# Designing a nanobody against ribosomal protein uL22

A phenylalanine on a helix, with valine, threonine and methionine nearby, marks this site on large ribosomal subunit protein uL22 from Candidatus Woykebacteria. All structures and outcomes here come from computation, not from measurements of binding.

Target sequence: MEIVSSNKYIRISPRKVRLLSKKLENLPVGVAVTTLRFMPQKAAIPLIKVIKAATSDAEHNFKRDSQKLVIKKIEVNEGPTLKRSIPRSRGMSHPILKRTTHIKVTLTD

Starting nanobody: QVQLVESGGGLVQAEGSLRLSCLVSGDIPKGYIMGWYRQAPGKQREFVARILLFDIRDYADSVRGRFTISKDNSKKTLYLQMGSLQPEDTAVYYCRLEGPSTYWGQGTQVTVSS

Here is the predicted structure of the unmutated complex.
Amino acid sequence: MEIVSSNKYIRISPRKVRLLSKKLENLPVGVAVTTLRFMPQKAAIPLIKVIKAATSDAEHNFKRDSQKLVIKKIEVNEGPTLKRSIPRSRGMSHPILKRTTHIKVTLTD
Amino acid sequence: QVQLVESGGGLVQAEGSLRLSCLVSGDIPKGYIMGWYRQAPGKQREFVARILLFDIRDYADSVRGRFTISKDNSKKTLYLQMGSLQPEDTAVYYCRLEGPSTYWGQGTQVTVSS
Repeated sequence: MEIVSSNKYIRISPRKVRLLSKKLENLPVGVAVTTLRFMPQKAAIPLIKVIKAATSDAEHNFKRDSQKLVIKKIEVNEGPTLKRSIPRSRGMSHPILKRTTHIKVTLTD
Repeated sequence: QVQLVESGGGLVQAEGSLRLSCLVSGDIPKGYIMGWYRQAPGKQREFVARILLFDIRDYADSVRGRFTISKDNSKKTLYLQMGSLQPEDTAVYYCRLEGPSTYWGQGTQVTVSS
């Protein structure tokens, strides 16, 4: 049984998220969340959120035992790049590009 | 198939030291973390120490500063260096390997006399 959850429009680059996510695959959900809580990287926060959302979904909507859930895969994709402009001089503006990331977690038991 | 064999337990005087070893036989699958738990008579099994991903070491408050967990991947061995032992540390100590499946050793007795 696979349970899927997503966290979209995360204001952290996909590369930074992938550095953490690749090492979480095949871990029990509890171990993964515990490991992430000890990590200083900002990317840990959205990963915890999406894993906990999928776990809650599995428990409440699919009646699964969270202690048996493991992370099958974490897909990290580029989201839209958000464009912001900051005035500099005489109507000139410089675009500031803010990369976003979509995270999709698949749990299995 | 994975088997865990603990060794290094025994009788020791208070304030003494012991080093526990846990040999992992077989191939260790990716995504597994290793740790130590203990169970005193009449009590529930409790967490002692573990090595998480990225070599993050986590200790129970009751042993922090006295115990040191380590591993040697080339020897497939997990260690627990126990210092400043007290009678309250008396328990059967278990090695645990946790990932998609959970494996336990059979335990090694540690007895700390006053």

Residues are numbered sequentially along each chain, not by an antibody scheme. Every substitution is in the nanobody, and each variant is compared with the baseline, the best design so far.

## 1. L52S

Leu52 in CDR2 lies against the target's Thr34 and Phe38. What happens with serine here?

Prediction: Binding is weaker, and the model cannot place the variant reliably. Small, polar serine probably leaves the aromatic ring poorly covered.

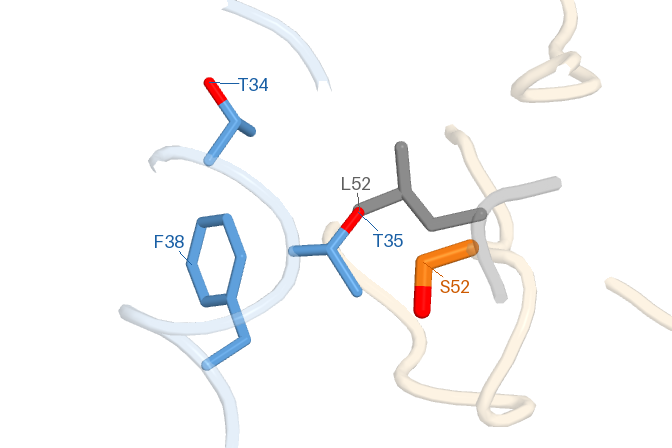
L52S near target Thr34, Thr35 and Phe38, with the old side chain gray, the new one orange and target residues blue. These views use one predicted model apiece and draw its polar contacts as dashes; the text goes by what most predictions agree on, which may be fewer bonds.

## 2. R50H

Arg50 in CDR2 only grazes the target's Thr34. How does histidine compare?

Prediction: The variant is predicted to bind worse, with an uncertain pose. So slight a contact does not explain the result.

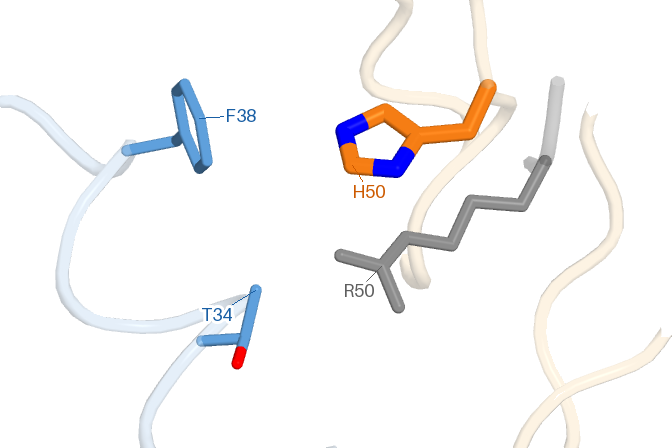
R50H near target Thr34 and Phe38.

## 3. L53Y and I56G

In CDR2, Leu53 touches the target's Lys23, Leu27 and Thr35, while Ile56 meets Phe38. What do tyrosine and glycine do?

Prediction: The pair gives a predicted loss and no dependable pose. Tyrosine may crowd its neighbors, or glycine may sacrifice useful packing.

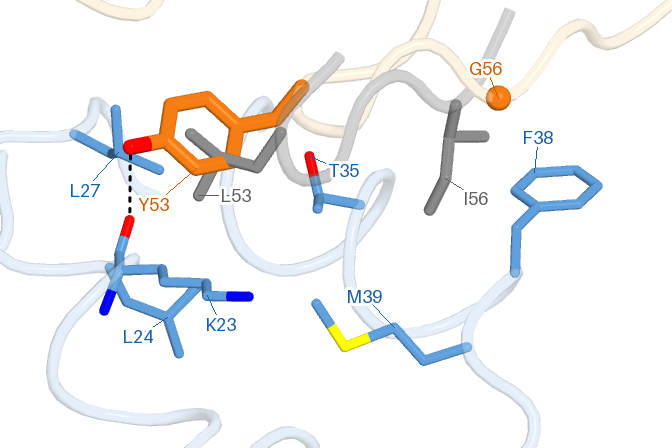
L53Y and I56G near target Lys23, Leu27, Thr35 and Phe38.

## 4. I33Q and F54W

Ile33 in CDR1 rests on the target's Val31, and Phe54 in CDR2 spans Lys23, Thr35 and Met39. How do glutamine and tryptophan fare?

Prediction: Together they are expected to reduce affinity, and the pose is unresolved. Either a polar amide beside valine or an oversized ring could be responsible.

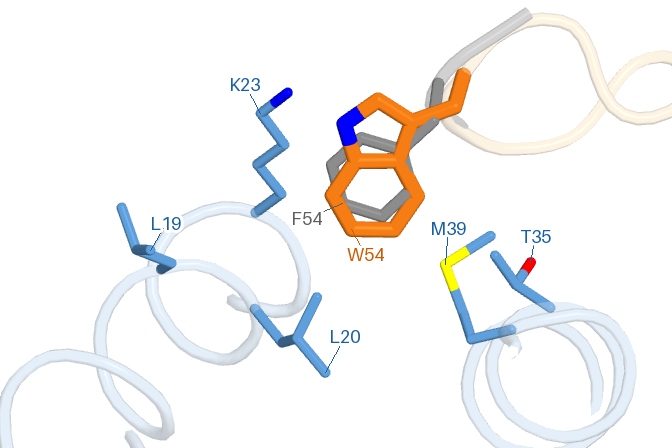
F54W near target Lys23, Thr35 and Met39.

## 5. I33L

What if Ile33, still against the target's Val31, becomes its isomer leucine?

Prediction: Modelled binding weakens, without a trustworthy pose. Both side chains are hydrophobic and equal in size, so isoleucine's branching close to the backbone may matter.

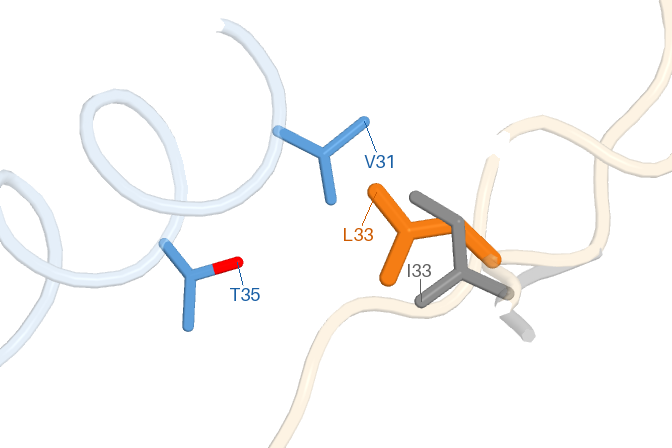
I33L near target Val31 and Thr35, with the variant laid onto the earlier pose.

## 6. F54M and I56V

Phe54 covers the target's Lys23, Thr35 and Met39, and Ile56 touches Phe38. What follows from methionine and valine?

Prediction: This variant is predicted to bind worse, and its placement is doubtful. Both positions stay hydrophobic, but losing a flat ring at one or a carbon at the other may loosen the fit.

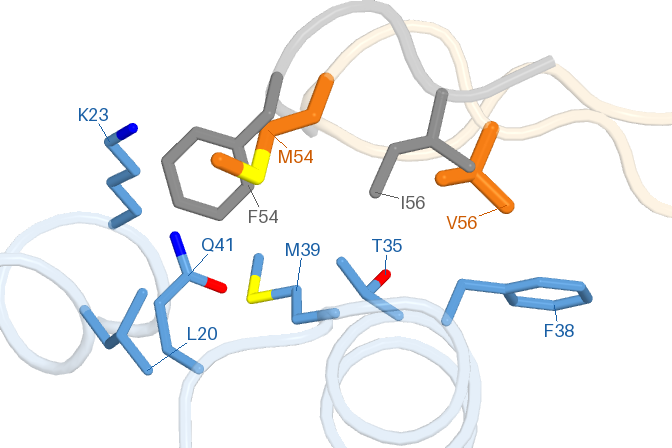
F54M and I56V near target Lys23, Thr35, Phe38 and Met39.

## 7. R50S

Arg50 makes only glancing contact with the target's Thr34. What does serine do in its place?

Prediction: The result is a predicted loss, with no reliable pose. As with histidine, the contacts offer little explanation, though arginine might support the neighboring loop.

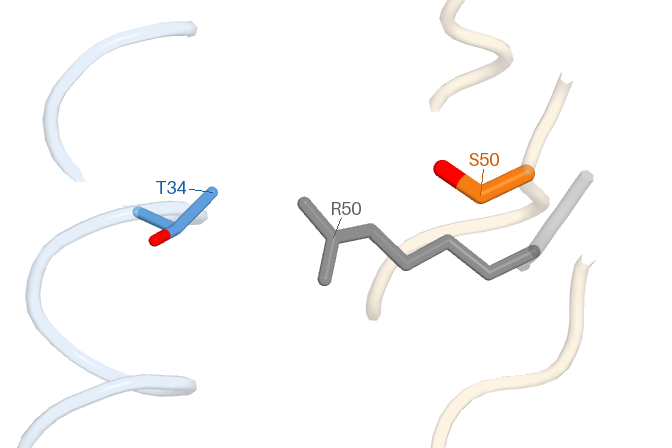
R50S near target Thr34.

## 8. G99S

Gly99 in CDR3 brushes the target's Asn26 and Pro28. What is the effect of serine?

Prediction: There is a large predicted gain, and G99S enters the baseline. Ser99 itself only skims Pro28 and Val31. Elsewhere, Ile33 reaches the target's Thr34, Arg50 meets Phe38, and the Leu53 backbone hydrogen-bonds to Thr35. Leu53 loses Leu27, and Ile56 loses Phe38. Serine is less flexible than glycine and may act by shaping CDR3 and reseating the nanobody.

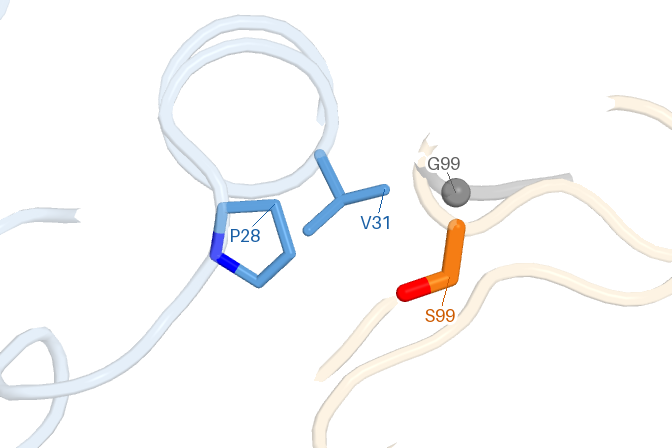
G99S near target Pro28 and Val31, with the old binder laid onto the new pose.

## 9. P29S and S99D

Pro29 in CDR1 has no persistent target contact, and Ser99 skims the target's Pro28 and Val31. How do serine and aspartate compare?

Prediction: Predicted binding is much weaker, and the pose becomes uncertain. A carboxylate may be costly beside these nonpolar residues, or CDR1 may need proline's rigidity.

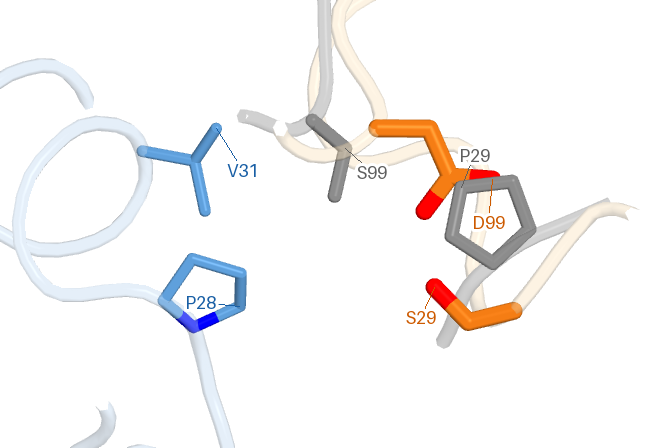
S99D and P29S with target Pro28 and Val31, the variant laid onto the earlier pose.

## 10. P100T and S101D

In CDR3, Pro100 now lies against the target's Gln67, while Ser101 has no regular partner. What do threonine and aspartate bring?

Prediction: The pair is expected to enhance affinity greatly, and both join Ser99 in the baseline. Thr100 contacts the target's Pro28 and Lys68, and its backbone hydrogen-bonds to Lys68. Asp101 forms a salt bridge with that lysine, and the nanobody's Thr102 hydrogen-bonds to Gln67. Leu53 regains Leu27 and Ile56 regains Phe38, while Arg50 eases off Phe38. The new polar contacts probably anchor CDR3, though neither substitution is tested alone.

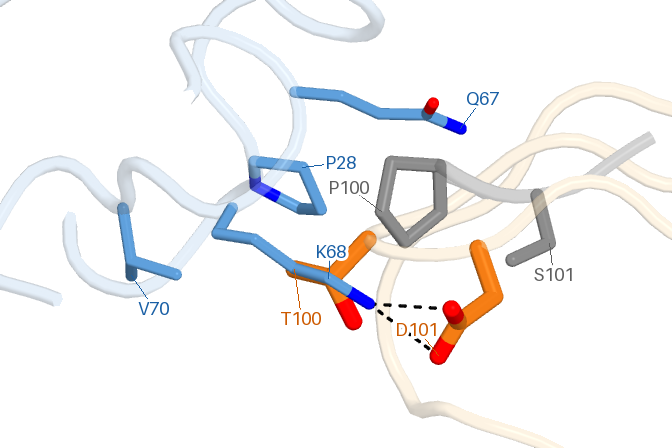
P100T and S101D near target Pro28, Gln67, Lys68 and Val70.

## 11. Y32S and T100Y

Tyr32 in CDR1 grazes the target's Val31, and Thr100 engages Pro28 and Lys68. What happens with serine at 32 and tyrosine at 100?

Prediction: The variant is predicted to bind far worse. Ser32 has no lasting contact, and Tyr100 meets Pro28 and Val70 but loses the backbone bond to Lys68. The Thr102 bond to Gln67 and Leu53's contact with Leu27 also disappear. The rigid ring may displace CDR3, although shrinking residue 32 could contribute.

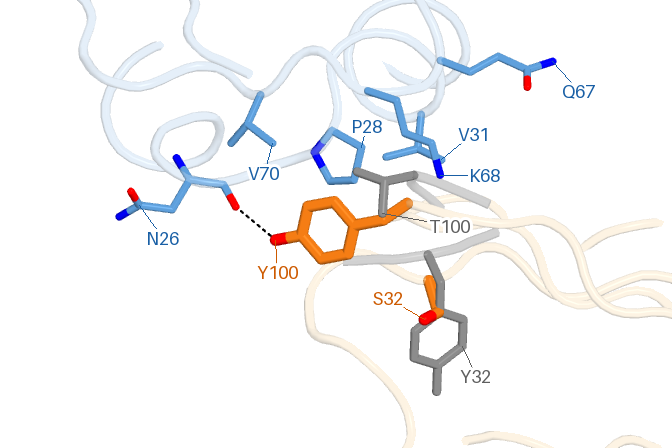
T100Y and Y32S near target Pro28, Val31, Lys68 and Val70.

## 12. R50K and D101G

Arg50 lightly touches the target's Thr34 and Phe38, and Asp101 pairs with Lys68. How do lysine and glycine fare?

Prediction: Computed binding is weaker. Lys50 settles against Phe38, but Gly101 has no stable contact. Thr100 lets go of Lys68, and the Leu53 backbone bond to Thr35 is lost. Glycine may loosen CDR3, but the earlier losses at position 50 make lysine a suspect too.

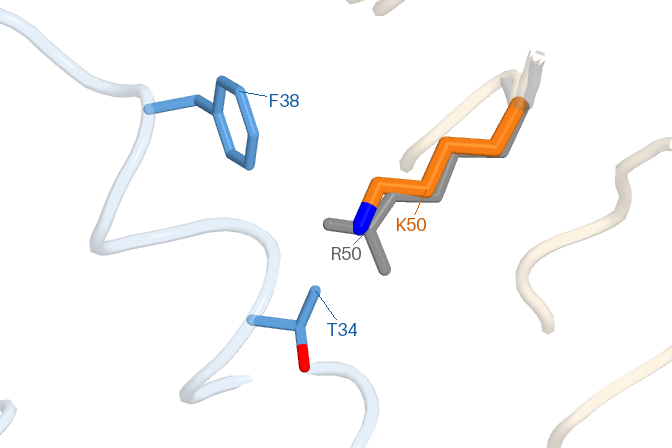
R50K near target Thr34 and Phe38.

## 13. F54P

Phe54 sits against the target's Lys23, Thr35 and Met39. What does proline do here?

Prediction: It causes a large predicted loss. Pro54 makes no sustained contact, Leu53 trades Leu27 and Val31 for Lys23, and Ile33 leaves Thr34. The ring's broad surface probably matters, and proline may also distort CDR2.

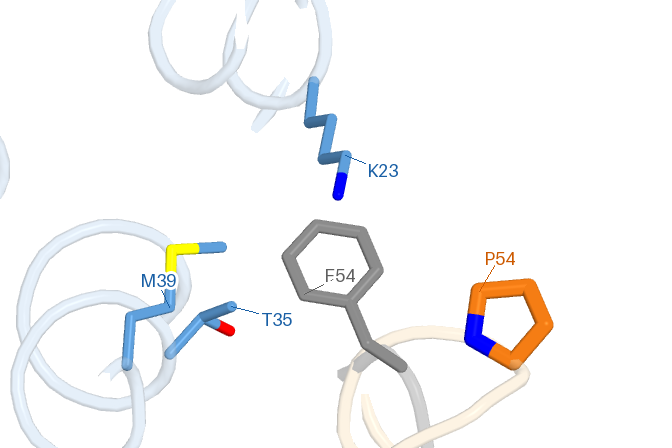
F54P near target Lys23, Thr35 and Met39.

## 14. T100R and D101S

Thr100 touches the target's Pro28 and bonds to Lys68, which also pairs with Asp101. How do arginine and serine compare?

Prediction: Predicted binding is about the same, so the baseline stands. Arg100 lies against Pro28 and Val70, keeps the backbone bond to Lys68 and adds a bond to that lysine's backbone. Ser101 hydrogen-bonds to Lys68. The salt bridge thus seems dispensable when other polar contacts hold the lysine, and position 100 can accept a long side chain.

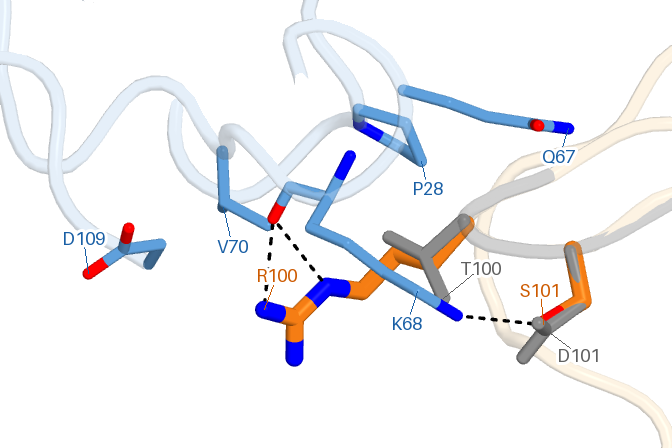
T100R and D101S near target Pro28, Gln67, Lys68 and Val70.

## 15. R50V and F54E

Arg50 brushes the target's Thr34 and Phe38, while Phe54 covers Lys23, Thr35 and Met39. What follows from valine and glutamate?

Prediction: They are expected to reduce affinity sharply. Val50 meets Phe38, but Glu54 finds no steady partner, not even the positively charged Lys23. Leu53 shifts toward Lys23, losing Val31 and its bond to Thr35, and Ile56 leaves Phe38. This patch probably favors nonpolar packing over charge pairing, though valine may share the cost.

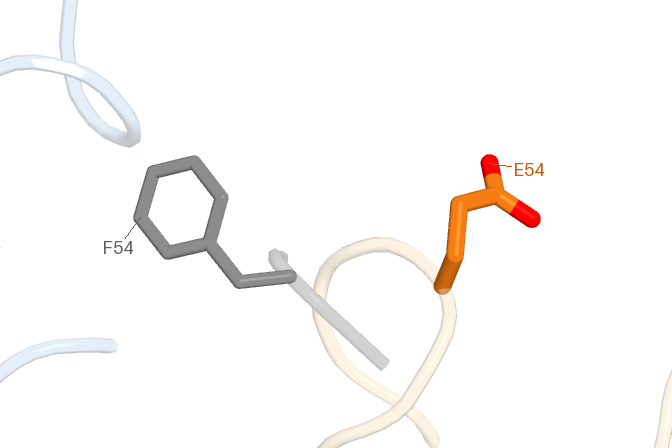
F54E, with the old binder laid onto the new pose and no target residue close enough to draw.

## 16. Y32R and I56L

Tyr32 skims the target's Val31, and Ile56 rests on Phe38. What is the effect of arginine and leucine?

Prediction: Expected affinity is essentially unchanged, and neither substitution is kept. Arg32 still skims Val31, and Leu56 still rests on Phe38. Position 32 seems peripheral, and leucine probably offers the ring a similar hydrophobic surface.

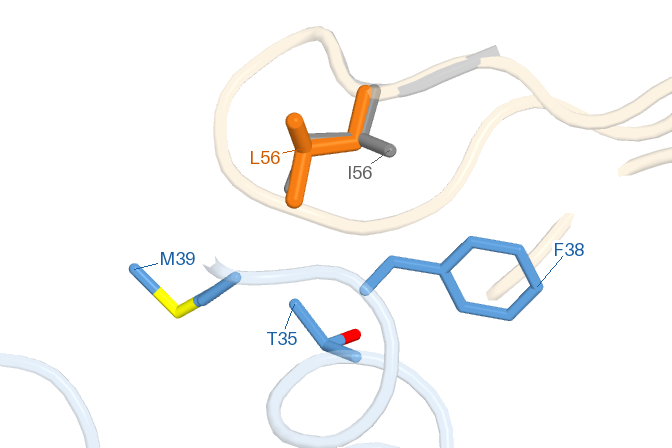
I56L near target Thr35, Phe38 and Met39.

## 17. G31T

Gly31 in CDR1 lightly contacts the target's Leu27, Pro28 and Val31. What happens with threonine?

Prediction: Modelled binding is much weaker. Thr31 presses against Leu27, while Ile33 loses the target's Thr34. Glycine may permit a close approach or a backbone shape that branched threonine cannot.

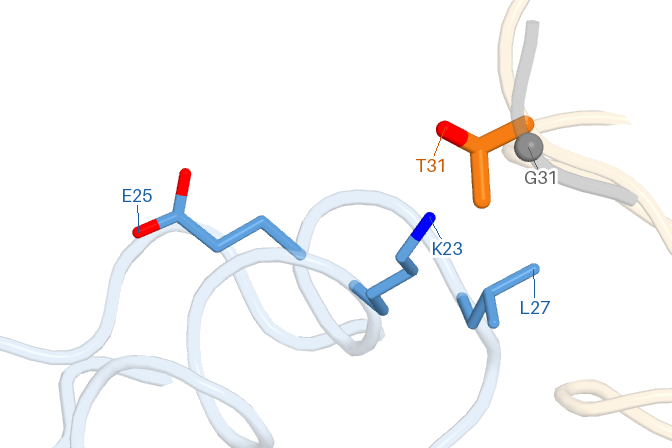
G31T near target Lys23, Glu25 and Leu27, with the old binder laid onto the new pose.

## What the target wants

The best design is variant 10, carrying G99S, P100T and S101D. It is predicted to bind far better than the starting nanobody, with a confidently modelled interface.

Final nanobody: QVQLVESGGGLVQAEGSLRLSCLVSGDIPKGYIMGWYRQAPGKQREFVARILLFDIRDYADSVRGRFTISKDNSKKTLYLQMGSLQPEDTAVYYCRLESTDTYWGQGTQVTVSS

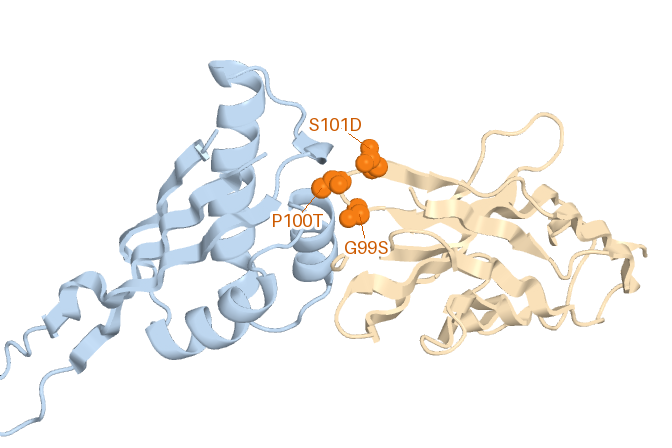
The final complex, with the target pale blue, the binder pale orange and the changed side chains as orange spheres.

The predictions favor hydrophobic cover for the target's helical patch. On the nanobody, that means Ile33 against Val31 and Thr34, Leu52 and isoleucine or leucine at 56 against Phe38, and Phe54 across Lys23, Thr35 and Met39. Leu53 adds contacts with Leu27 and Val31 and a backbone bond to Thr35, while Asp58 also touches Phe38.

In CDR3, they favor serine at 99, followed by polar residues that hold the target's Gln67 and Lys68. Threonine with aspartate, or arginine with serine, serves at positions 100 and 101, alongside Thr102.

The predictions argue against replacing the nanobody's Gly31, Ile33, Arg50, Leu52 or Phe54, although few alternatives are sampled. Aspartate at 99, tyrosine at 53 or 100, and glycine at 56 or 101 also look best avoided, with the caution that each is tested only alongside another substitution.